Mutations in an antibody Fv modelled against the antitoxin RelB

The target, the bacterial addiction module antitoxin RelB: MAVTFTVRYHSKVVADDIPALSPTWKERVRGAVESKLTLTPENYGKPLRQSLHGYRKLRVGDYRVVFRIERETVYVLAILHRSVVYKKAEERVKGKTF

The starting Fv: VH: QVQLLQGGAGLLKPSETLSLTCAVYGGSLSDFELSWIRQPPGKGLEWIGEIEVGEETTYNPSLESRISISVDTSKNQVFLRVRFVTAADTAVYFCSGFLQFPTSNELIVIWGQGTMVTVSS VL: DIVMTQSPLSLPVTPGEPASISCRSSQSLQLSGGYNFLVWYLQKPGQAPHLLIYLASDRASGVPGRFSGSGSGTDFTLKISRVEVEDVGVYYCMQDLRSPYTFGQGTKLEIK

Computed backbone of the complex, before any changes:
């Protein structure tokens, strides 16, 4: 039986990251999350190191989806442009507001 | 301290294939998004494309049909190939690295020394 | 492609005087989250470019405080409060919002 993963978003992803995306980018990111992270998330994303140890990143064009997998849940920490995502992700890990 | 050291051919004839290398020292290739940028003599900069280990490459559409960028993680190297060169491909070629996970508050962008490539007539 | 236009293309200055370089983009570089994806590079004679400013206004590590970036949307400015002789070279703005990433034509700063 195939396992479907639940996706949960950090409060800043809901409040800031998703609203800042254009409609086209919202659709591309949603498609990537649905097709990759809800079914076989362990097959996607490059592992991150140091303060983001345990997280992975998924590349969607110029954007990055930073996430971790815990049991059957994917926790999305950030959905941001590549040039800002890692600094913001580090700040959010310290806050831990899921 | 991470450095990018470049190598490859300097003088080519028209229609030949340009082959350049960029080696990462003092760090892992896997930590960078690596780009190739070129600069014709006395002119500005043109982004050629970029690669990240384990990801698809991204190319400047104006050059896409003639270029390929690849990696060899065992050698910690990135490569640029440009097919069917002409005099218009004469330039200094740079590799540049964007650190995907900068430590603390630093954004790290590093550049190789550049390789002069001349395409003769 | 996003076109980047710099002015002036040539900027003769006297040491100790301020300098200002303008960069305009054909499309907004600002996302609704407030970030502006504009970078400034300096290429000193015979060298590779090196990073001065990212996100329009953030100084890179080791860059002197006399350099500052400002602007938003489509209009950006690099300022040097007091030009020093070692500041000579070609200044490039670059957008890194969307590939293909594109550069301005360059502004050559030189001593009068």
């Amino acid at each position: 039986m195939a396992v479907t993963f639940t996706v949960r978003y950090h409060s800043k992803v809901v409040a800031d990251d998703i609203p800042a995306l254009s409609p086209t980018w919202k659709e591309r990111v949603r498609g990537a999350v649905e097709s990759k992270l809800t079914l076989t998330p362990e097959n996607y994303g490059k592992p991150l190191r140091q303060s983001l140890h345990g997280y992975r990143k998924l590349r969607v064009g110029d954007y990055r989806v930073v996430f971790r997998i815990e049991r059957e849940t994917v926790y999305v920490l950030a959905i941001l442009h590549r040039s800002v995502v890692y600094k913001k992700a580090e700040e959010r890990v310290k806050g831990k507001t899921f | 301290q991470v450095q990018l050291l470049q190598g490859g051919a300097g003088l080519l004839k028209p229609s030949e294939t340009l082959s350049l290398t960029c080696a990462v020292y003092g760090g892992s290739l896997s930590d960078f998004e690596l780009s190739w940028i070129r600069q014709p003599p006395g002119k500005g900069l043109e982004w050629i494309g970029e690669i990240e280990v384990g990801e698809e490459t991204t190319y400047n559409p104006s050059l896409e049909s003639r270029i390929s960028i690849s990696v060899d993680t065992s050698k910690n190297q990135v490569f640029l190939r440009v097919r069917f060169v002409t005099a218009a491909d004469t330039a200094v070629y740079f590799c540049s690295g964007f650190l995907q996970f900068p430590t603390s508050n630093e954004l790290i962008v590093i550049w190789g020394q550049g390789t002069m490539v001349t395409v003769s007539s | 492609d996003i076109v980047m236009t710099q002015s002036p293309l040539s900027l003769p200055v006297t040491p100790g005087e301020p300098a200002s370089i303008s960069c305009r983009s054909s499309q907004s570089l600002q996302l609704s989250g407030g970030y502006n994806f504009l970078v400034w590079y300096l290429q000193k004679p015979g060298q590779a470019p090196h990073l001065l400013i990212y996100l329009a206004s953030d100084r890179a590590s080791g860059v002197p405080g006399r350099f500052s970036g400002s602007g938003s949307g489509t209009d950006f400015t690099l300022k040097i409060s007091r030009v020093e002789v070692e500041d000579v070279g070609v200044y490039y703005c670059m957008q890194d919002l969307r590939s293909p990433y594109t550069f301005g034509q360059g502004t050559k700063l030189e001593i009068k």

The site on RelB is largely basic. Lys46, Arg49 and Arg82 lie in loops and Lys57, Arg59 and Arg64 in strands, with the acidic Asp62 in a loop among them. The site also takes in Leu80, His81, Ser83 and Val84, and a helix carrying Tyr86, Lys87, Lys88 and Glu90. In the starting design, VH Asp31, Glu33, Glu50 and Glu52 form salt bridges to the basic group, while VL Tyr35, Phe37 and Leu55 gather around RelB Val84.

Every structure here is computed, and every effect on binding is a prediction, not a measurement. Each mutant is built on and compared with the incumbent, the best design up to that point. Binder residues are marked VH or VL and numbered sequentially along each chain, not by an antibody scheme; unmarked residues belong to RelB.

1. VH Thr58Asp ranks about level with the incumbent, which stays in place. The threonine, in CDR-H2, hydrogen-bonds to Arg59. The aspartate loses that bond and sits close to the like charge of Asp62. Both changes look unfavorable, so the neutral result suggests that this position contributes little. It also shows that an acid added against a basic site need not find a basic partner.

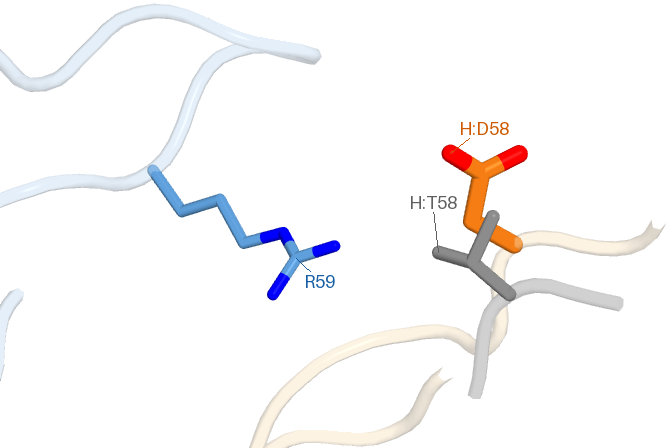
VH Thr58Asp beside RelB Arg59, with the old side chain in gray, the new one in orange and the target in blue. Dashes in these pictures mark polar contacts in a single prediction; only those that persist from model to model count as bonds in the text.

2. VH Phe98Arg/Pro102Ile ranks higher and becomes the incumbent. Both positions are in CDR-H3. Where the phenylalanine rested against Ser83, the arginine hydrogen-bonds to it, although it also brings a positive charge near Arg82. The proline grazed Tyr86 and Glu90, and the isoleucine only grazes Tyr86. VL Asp96 gains a hydrogen bond to Ser83 as well. Better polar pairing around that serine may outweigh the repulsion, but replacing proline also frees the loop backbone, and neither mutation can be credited alone.

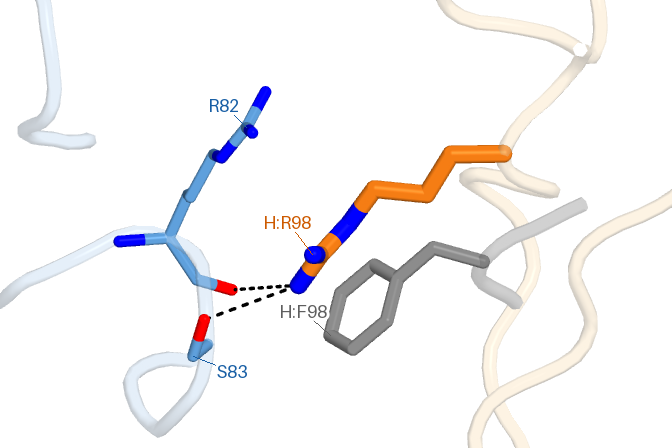
VH Phe98Arg with RelB Arg82 and Ser83.

3. VH Val109Ile leaves the ranking essentially unchanged and is not kept. Neither side chain at this CDR-H3 position makes a lasting contact with RelB. VH Thr103 comes to lie against Glu90, with no evident benefit. A conservative change away from the target surface appears to be simply tolerated.

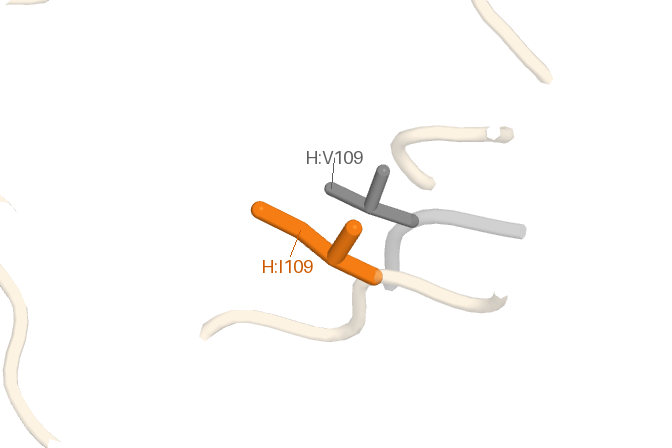
VH Val109Ile, with no RelB residue near enough to be drawn.

4. With VL Tyr35Leu, the design ranks lower, and the tyrosine stays. In CDR-L1 its ring lies against both Val84 and Lys88, whereas leucine keeps only the Val84 contact. The salt bridge from VH Glu52 to Arg59 also disappears. The shorter side chain probably covers this edge of the site less well, and the change in the other chain hints at a small shift of the whole Fv.

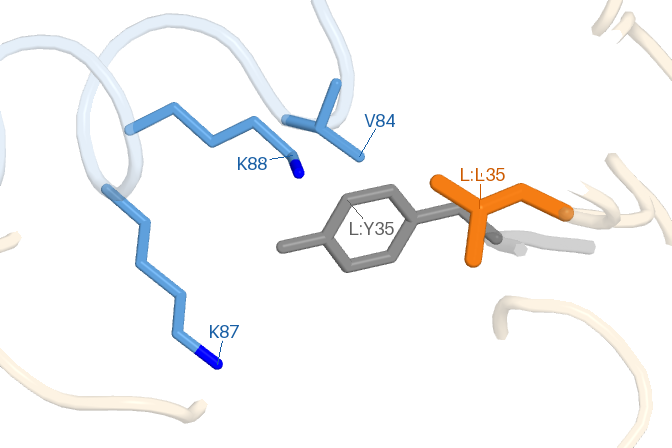
VL Tyr35Leu with RelB Val84, Lys87 and Lys88.

5. VL Tyr101Asn ranks below the incumbent and is dropped. This CDR-L3 tyrosine hydrogen-bonds to Asp62 and Arg82 and lies against the arginine. Asparagine retains the bond to Arg82 but loses the packing and the bond to Asp62. VL Ser99 picks up a hydrogen bond to Asp62, evidently without making up the difference. A small polar group seems unable to replace a side chain that offers both reach and a flat aromatic face.

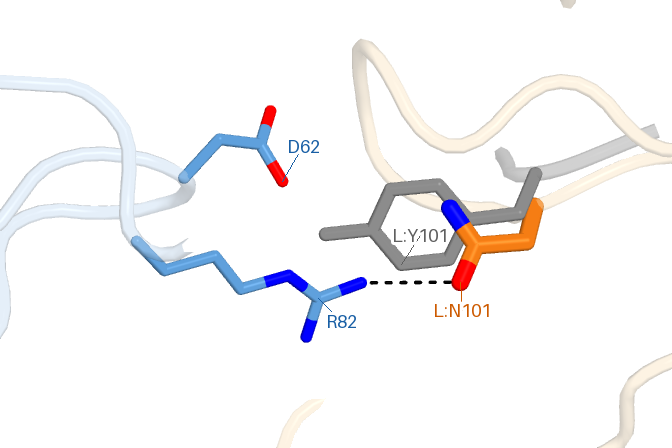
VL Tyr101Asn with RelB Asp62 and Arg82.

6. VH Glu52Asp/VL Ser99Arg ranks far lower and is discarded. In the incumbent, VH Glu52 of CDR-H2 forms salt bridges with Lys46, Lys57 and Arg59, while VL Ser99 of CDR-L3 only brushes Asp62. The mutant cannot be placed reliably on RelB, so its contacts are unknown. Aspartate keeps the charge but is a methylene shorter and may not span the basic cluster. Equally, the arginine adds bulk and positive charge near an already basic surface. Either mutation, or both, could be responsible.

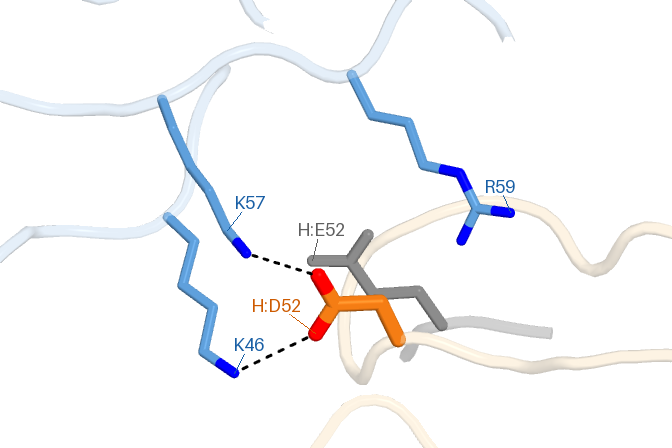
VH Glu52Asp with RelB Lys46, Lys57 and Arg59.

7. VH Glu52Arg also falls far below the incumbent and is not retained. Again no dependable binding mode emerges, but here the loss traces to a single position. The mutation removes the carboxylate shared by Lys46, Lys57 and Arg59 and substitutes a larger, positive group. Attraction presumably turns into repulsion, which marks this glutamate as a likely anchor of the modelled complex.

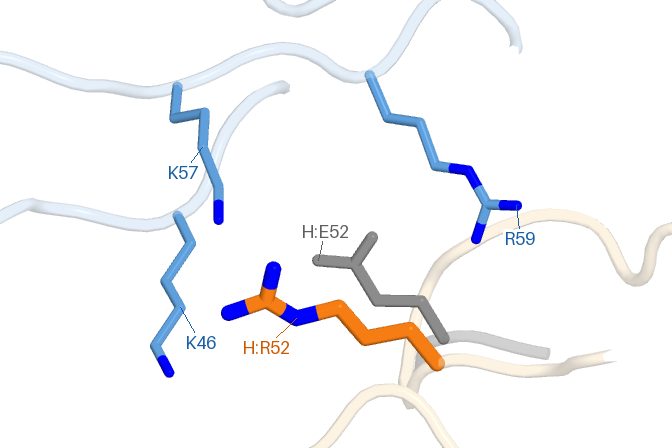
VH Glu52Arg with RelB Lys46, Lys57 and Arg59.

8. For VH Asp31Ser/VL Phe37Trp the ranking is far lower, and the incumbent stands. VH Asp31 in CDR-H1 pairs with Arg49, and VL Phe37 in CDR-L1 nestles against His81, Ser83 and Val84. The mutant's position on RelB is too uncertain to interpret. Serine cannot form the salt bridge, and tryptophan may be too large for the space that phenylalanine fills, but the two effects cannot be separated.

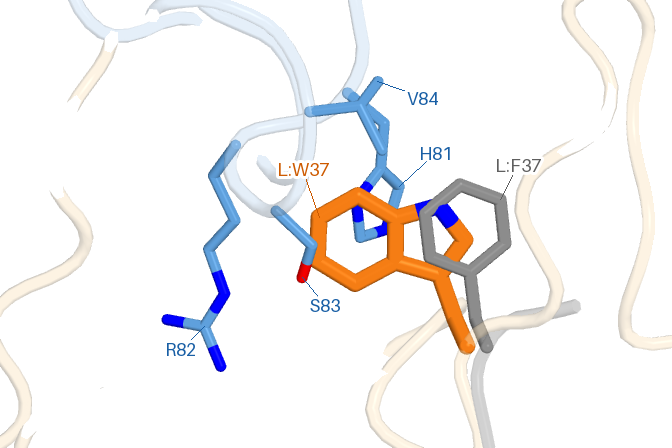
VL Phe37Trp with RelB His81, Arg82, Ser83 and Val84, the mutant being laid onto the incumbent's pose.

9. VH Glu50Arg/VL Leu97Asn ranks much lower and is set aside. VH Glu50, in CDR-H2, forms salt bridges with Arg59 and Arg82, and VL Leu97, in CDR-L3, hydrogen-bonds to His81 through its backbone. No trustworthy complex is obtained for the mutant. An arginine placed among target arginines is the more obvious suspect, since asparagine could in principle keep a backbone bond, but the charge reversal is not tested alone.

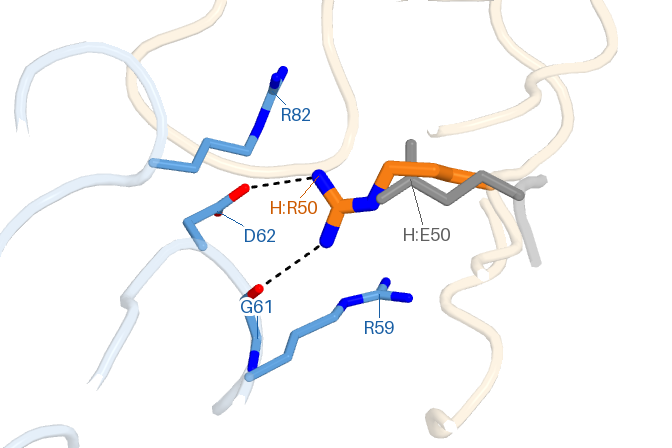
VH Glu50Arg with RelB Arg59, Gly61, Asp62 and Arg82.

10. VH Ile102Phe/VL Tyr101Ser ranks lower, so neither mutation is carried forward. The phenylalanine reaches Lys87, where isoleucine only skimmed Tyr86, and VH Gln100 gains contact with Tyr86. The serine, however, gives up the tyrosine's hydrogen bonds to Asp62 and Arg82 and scarcely reaches the arginine. VH Glu33 and VH Glu50 also lose their salt bridges to Arg82. In light of mutant 5, weakened contact around Arg82 is a plausible cause, although the phenylalanine's own effect is unresolved.

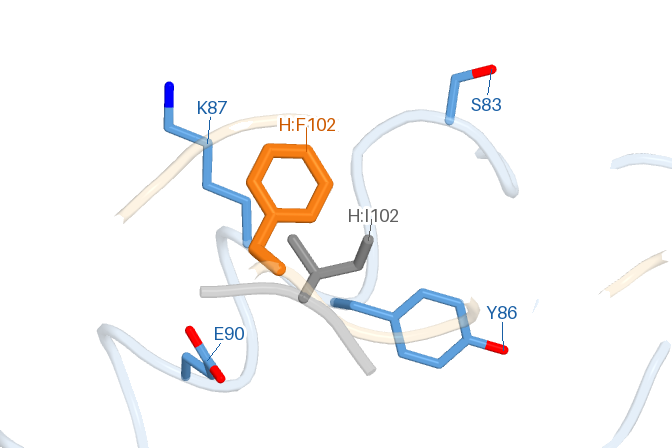
VH Ile102Phe with RelB Ser83, Tyr86, Lys87 and Glu90, the incumbent being laid onto the mutant's pose.

11. VL Ser32His ranks higher and takes over as the incumbent. The CDR-L1 serine made only glancing contact with Ala20. Histidine settles against Leu80 and His81 and hydrogen-bonds to the His81 backbone. Alongside this, VL Leu31 gains contact with Tyr63, and VH Thr103 with Tyr86 and Glu90. The imidazole ring likely suits this spot because it fills space that serine left empty and also supplies a polar partner for the target's main chain.

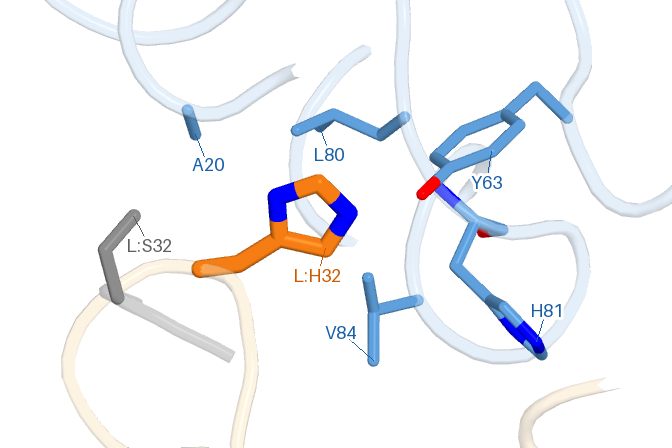
VL Ser32His with RelB Ala20, Tyr63, Leu80, His81 and Val84.

12. VL Tyr101Pro ranks lower than the new incumbent and is rejected. The tyrosine here both touches and hydrogen-bonds to Asp62 and Arg82, whereas proline has no polar side-chain group and makes only marginal contact with Arg82. Asparagine, serine and proline differ widely, yet all appear in lower-ranking mutants. Their shared lack of a long, hydroxyl-tipped aromatic side chain is the simplest explanation.

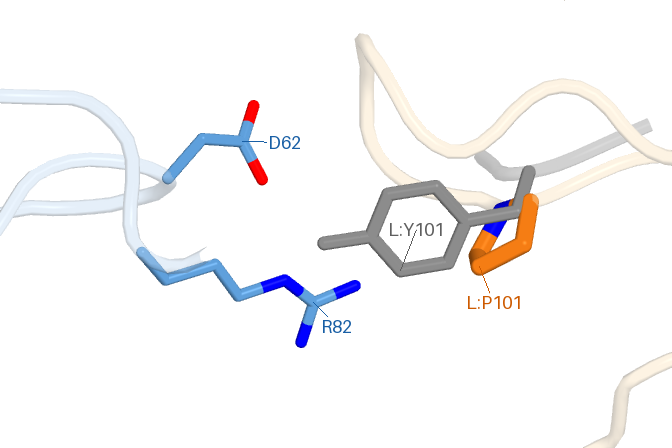
VL Tyr101Pro with RelB Asp62 and Arg82.

13. The double mutant VH Ser30Met/VL Leu97Thr ranks lower, leaving the incumbent unchanged. Both positions keep their backbone hydrogen bonds, VH 30 in CDR-H1 to Lys46 and VL 97 to His81, so the local contacts do not explain the result. Elsewhere, VH Glu33 loses a salt bridge to Arg59 and VH Phe101 leaves Lys46 and Leu48, while VH Ile102 meets Leu48 and VH Thr103 hydrogen-bonds to Gln50. The cost may lie in this rearrangement, which cannot be assigned to either mutation.

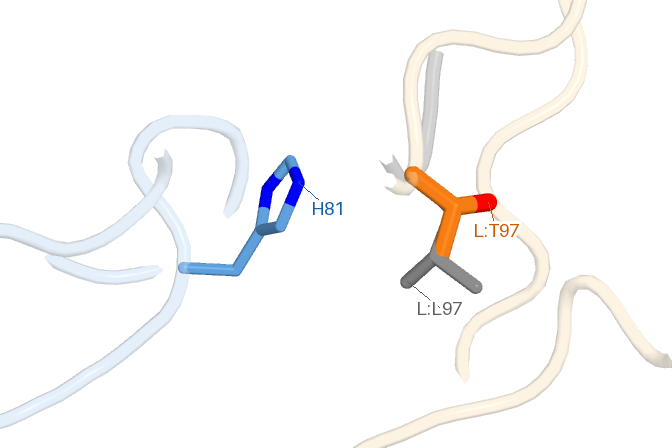
VL Leu97Thr with RelB His81.

14. VH Val53Glu ranks on a par with the incumbent and is not adopted. The CDR-H2 valine hydrogen-bonds to Lys46 through its backbone. Glutamate is only in slight contact with that lysine and forms no salt bridge, and VH Phe101 also loses touch with it. As in mutant 1, extra negative charge brings no predicted gain when it finds no partner.

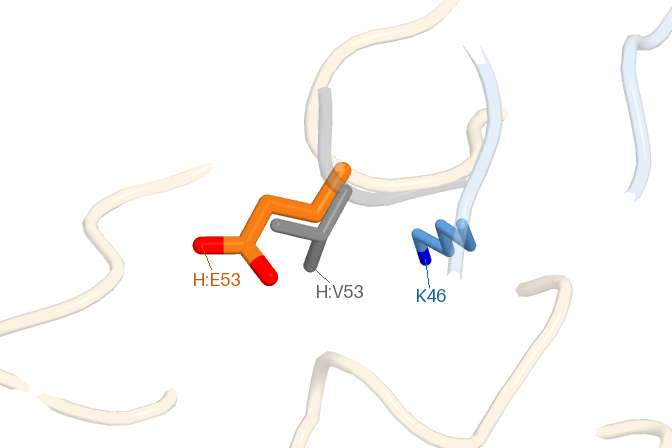
VH Val53Glu with RelB Lys46.

15. VH Thr103Gly ranks higher and replaces the incumbent. The CDR-H3 threonine lay against Leu52, Tyr86 and Glu90 and hydrogen-bonded to Glu90, while glycine merely skirts Ser51, Tyr86, Lys87 and Glu90. These local losses do not account for an improvement. Nearby, VH Gln100 exchanges its hydrogen bond to Lys57 for one to the Ser83 backbone and presses against Ser83 and Tyr86, and VH Phe101 leaves Lys46 and Leu48. Glycine's flexibility and lack of bulk may let the loop reseat more favorably beside the helix.

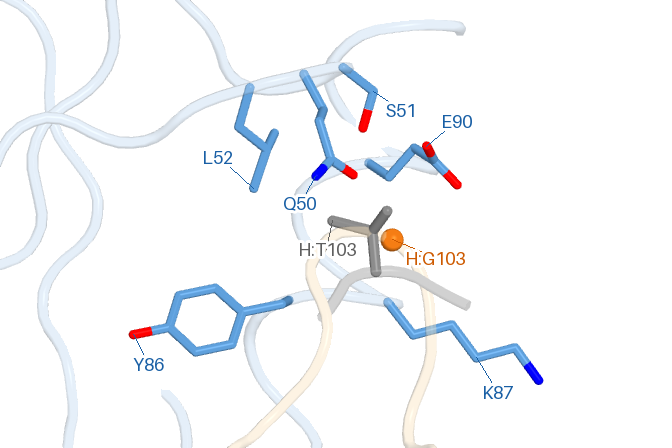
VH Thr103Gly with RelB Gln50, Ser51, Leu52, Tyr86, Lys87 and Glu90.

Mutant 15 is the best design overall. It carries VH Phe98Arg/Pro102Ile/Thr103Gly and VL Ser32His, ranks far higher than the starting Fv, and has a confidently predicted interface.

The final Fv: VH: QVQLLQGGAGLLKPSETLSLTCAVYGGSLSDFELSWIRQPPGKGLEWIGEIEVGEETTYNPSLESRISISVDTSKNQVFLRVRFVTAADTAVYFCSGRLQFIGSNELIVIWGQGTMVTVSS VL: DIVMTQSPLSLPVTPGEPASISCRSSQSLQLHGGYNFLVWYLQKPGQAPHLLIYLASDRASGVPGRFSGSGSGTDFTLKISRVEVEDVGVYYCMQDLRSPYTFGQGTKLEIK

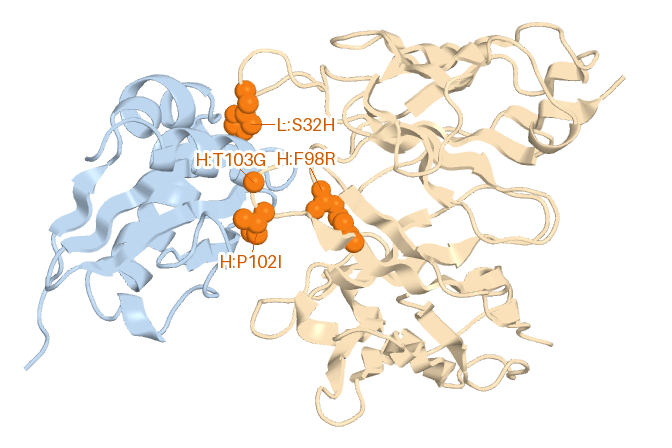
The final complex, with RelB in pale blue, the Fv in pale orange and the side chains that differ from the start as orange spheres.

Against this target, the predictions favor well-placed acids facing the basic cluster. VH Glu52 pairs with Lys46, Lys57 and Arg59, VH Glu33 and Glu50 with Arg59 and Arg82, and VH Asp31 with Arg49. The evidence is most direct for VH Glu52, as VH Asp31 and Glu50 change only in double mutants and VH Glu33 is never mutated.

The predictions also favor rings in VL: tyrosine at 101 spanning Asp62 and Arg82, histidine at 32 against Leu80 and His81, and tyrosine at 35 and, less certainly, phenylalanine at 37 around Val84. In CDR-H3, the preferred combination is VH Arg98 and Gln100 hydrogen-bonding to Ser83, VH Ile102 lying against Gln50, Leu52 and Tyr86, and glycine at VH 103.

The changes to avoid, on these predictions, are charge reversal in the CDR-H2 acids and smaller side chains in place of either VL tyrosine. Shortening VH Glu52, removing the charge of VH Asp31 and enlarging VL Phe37 are suspect but not isolated, and additional acids at VH 53 or 58 offer no expected benefit.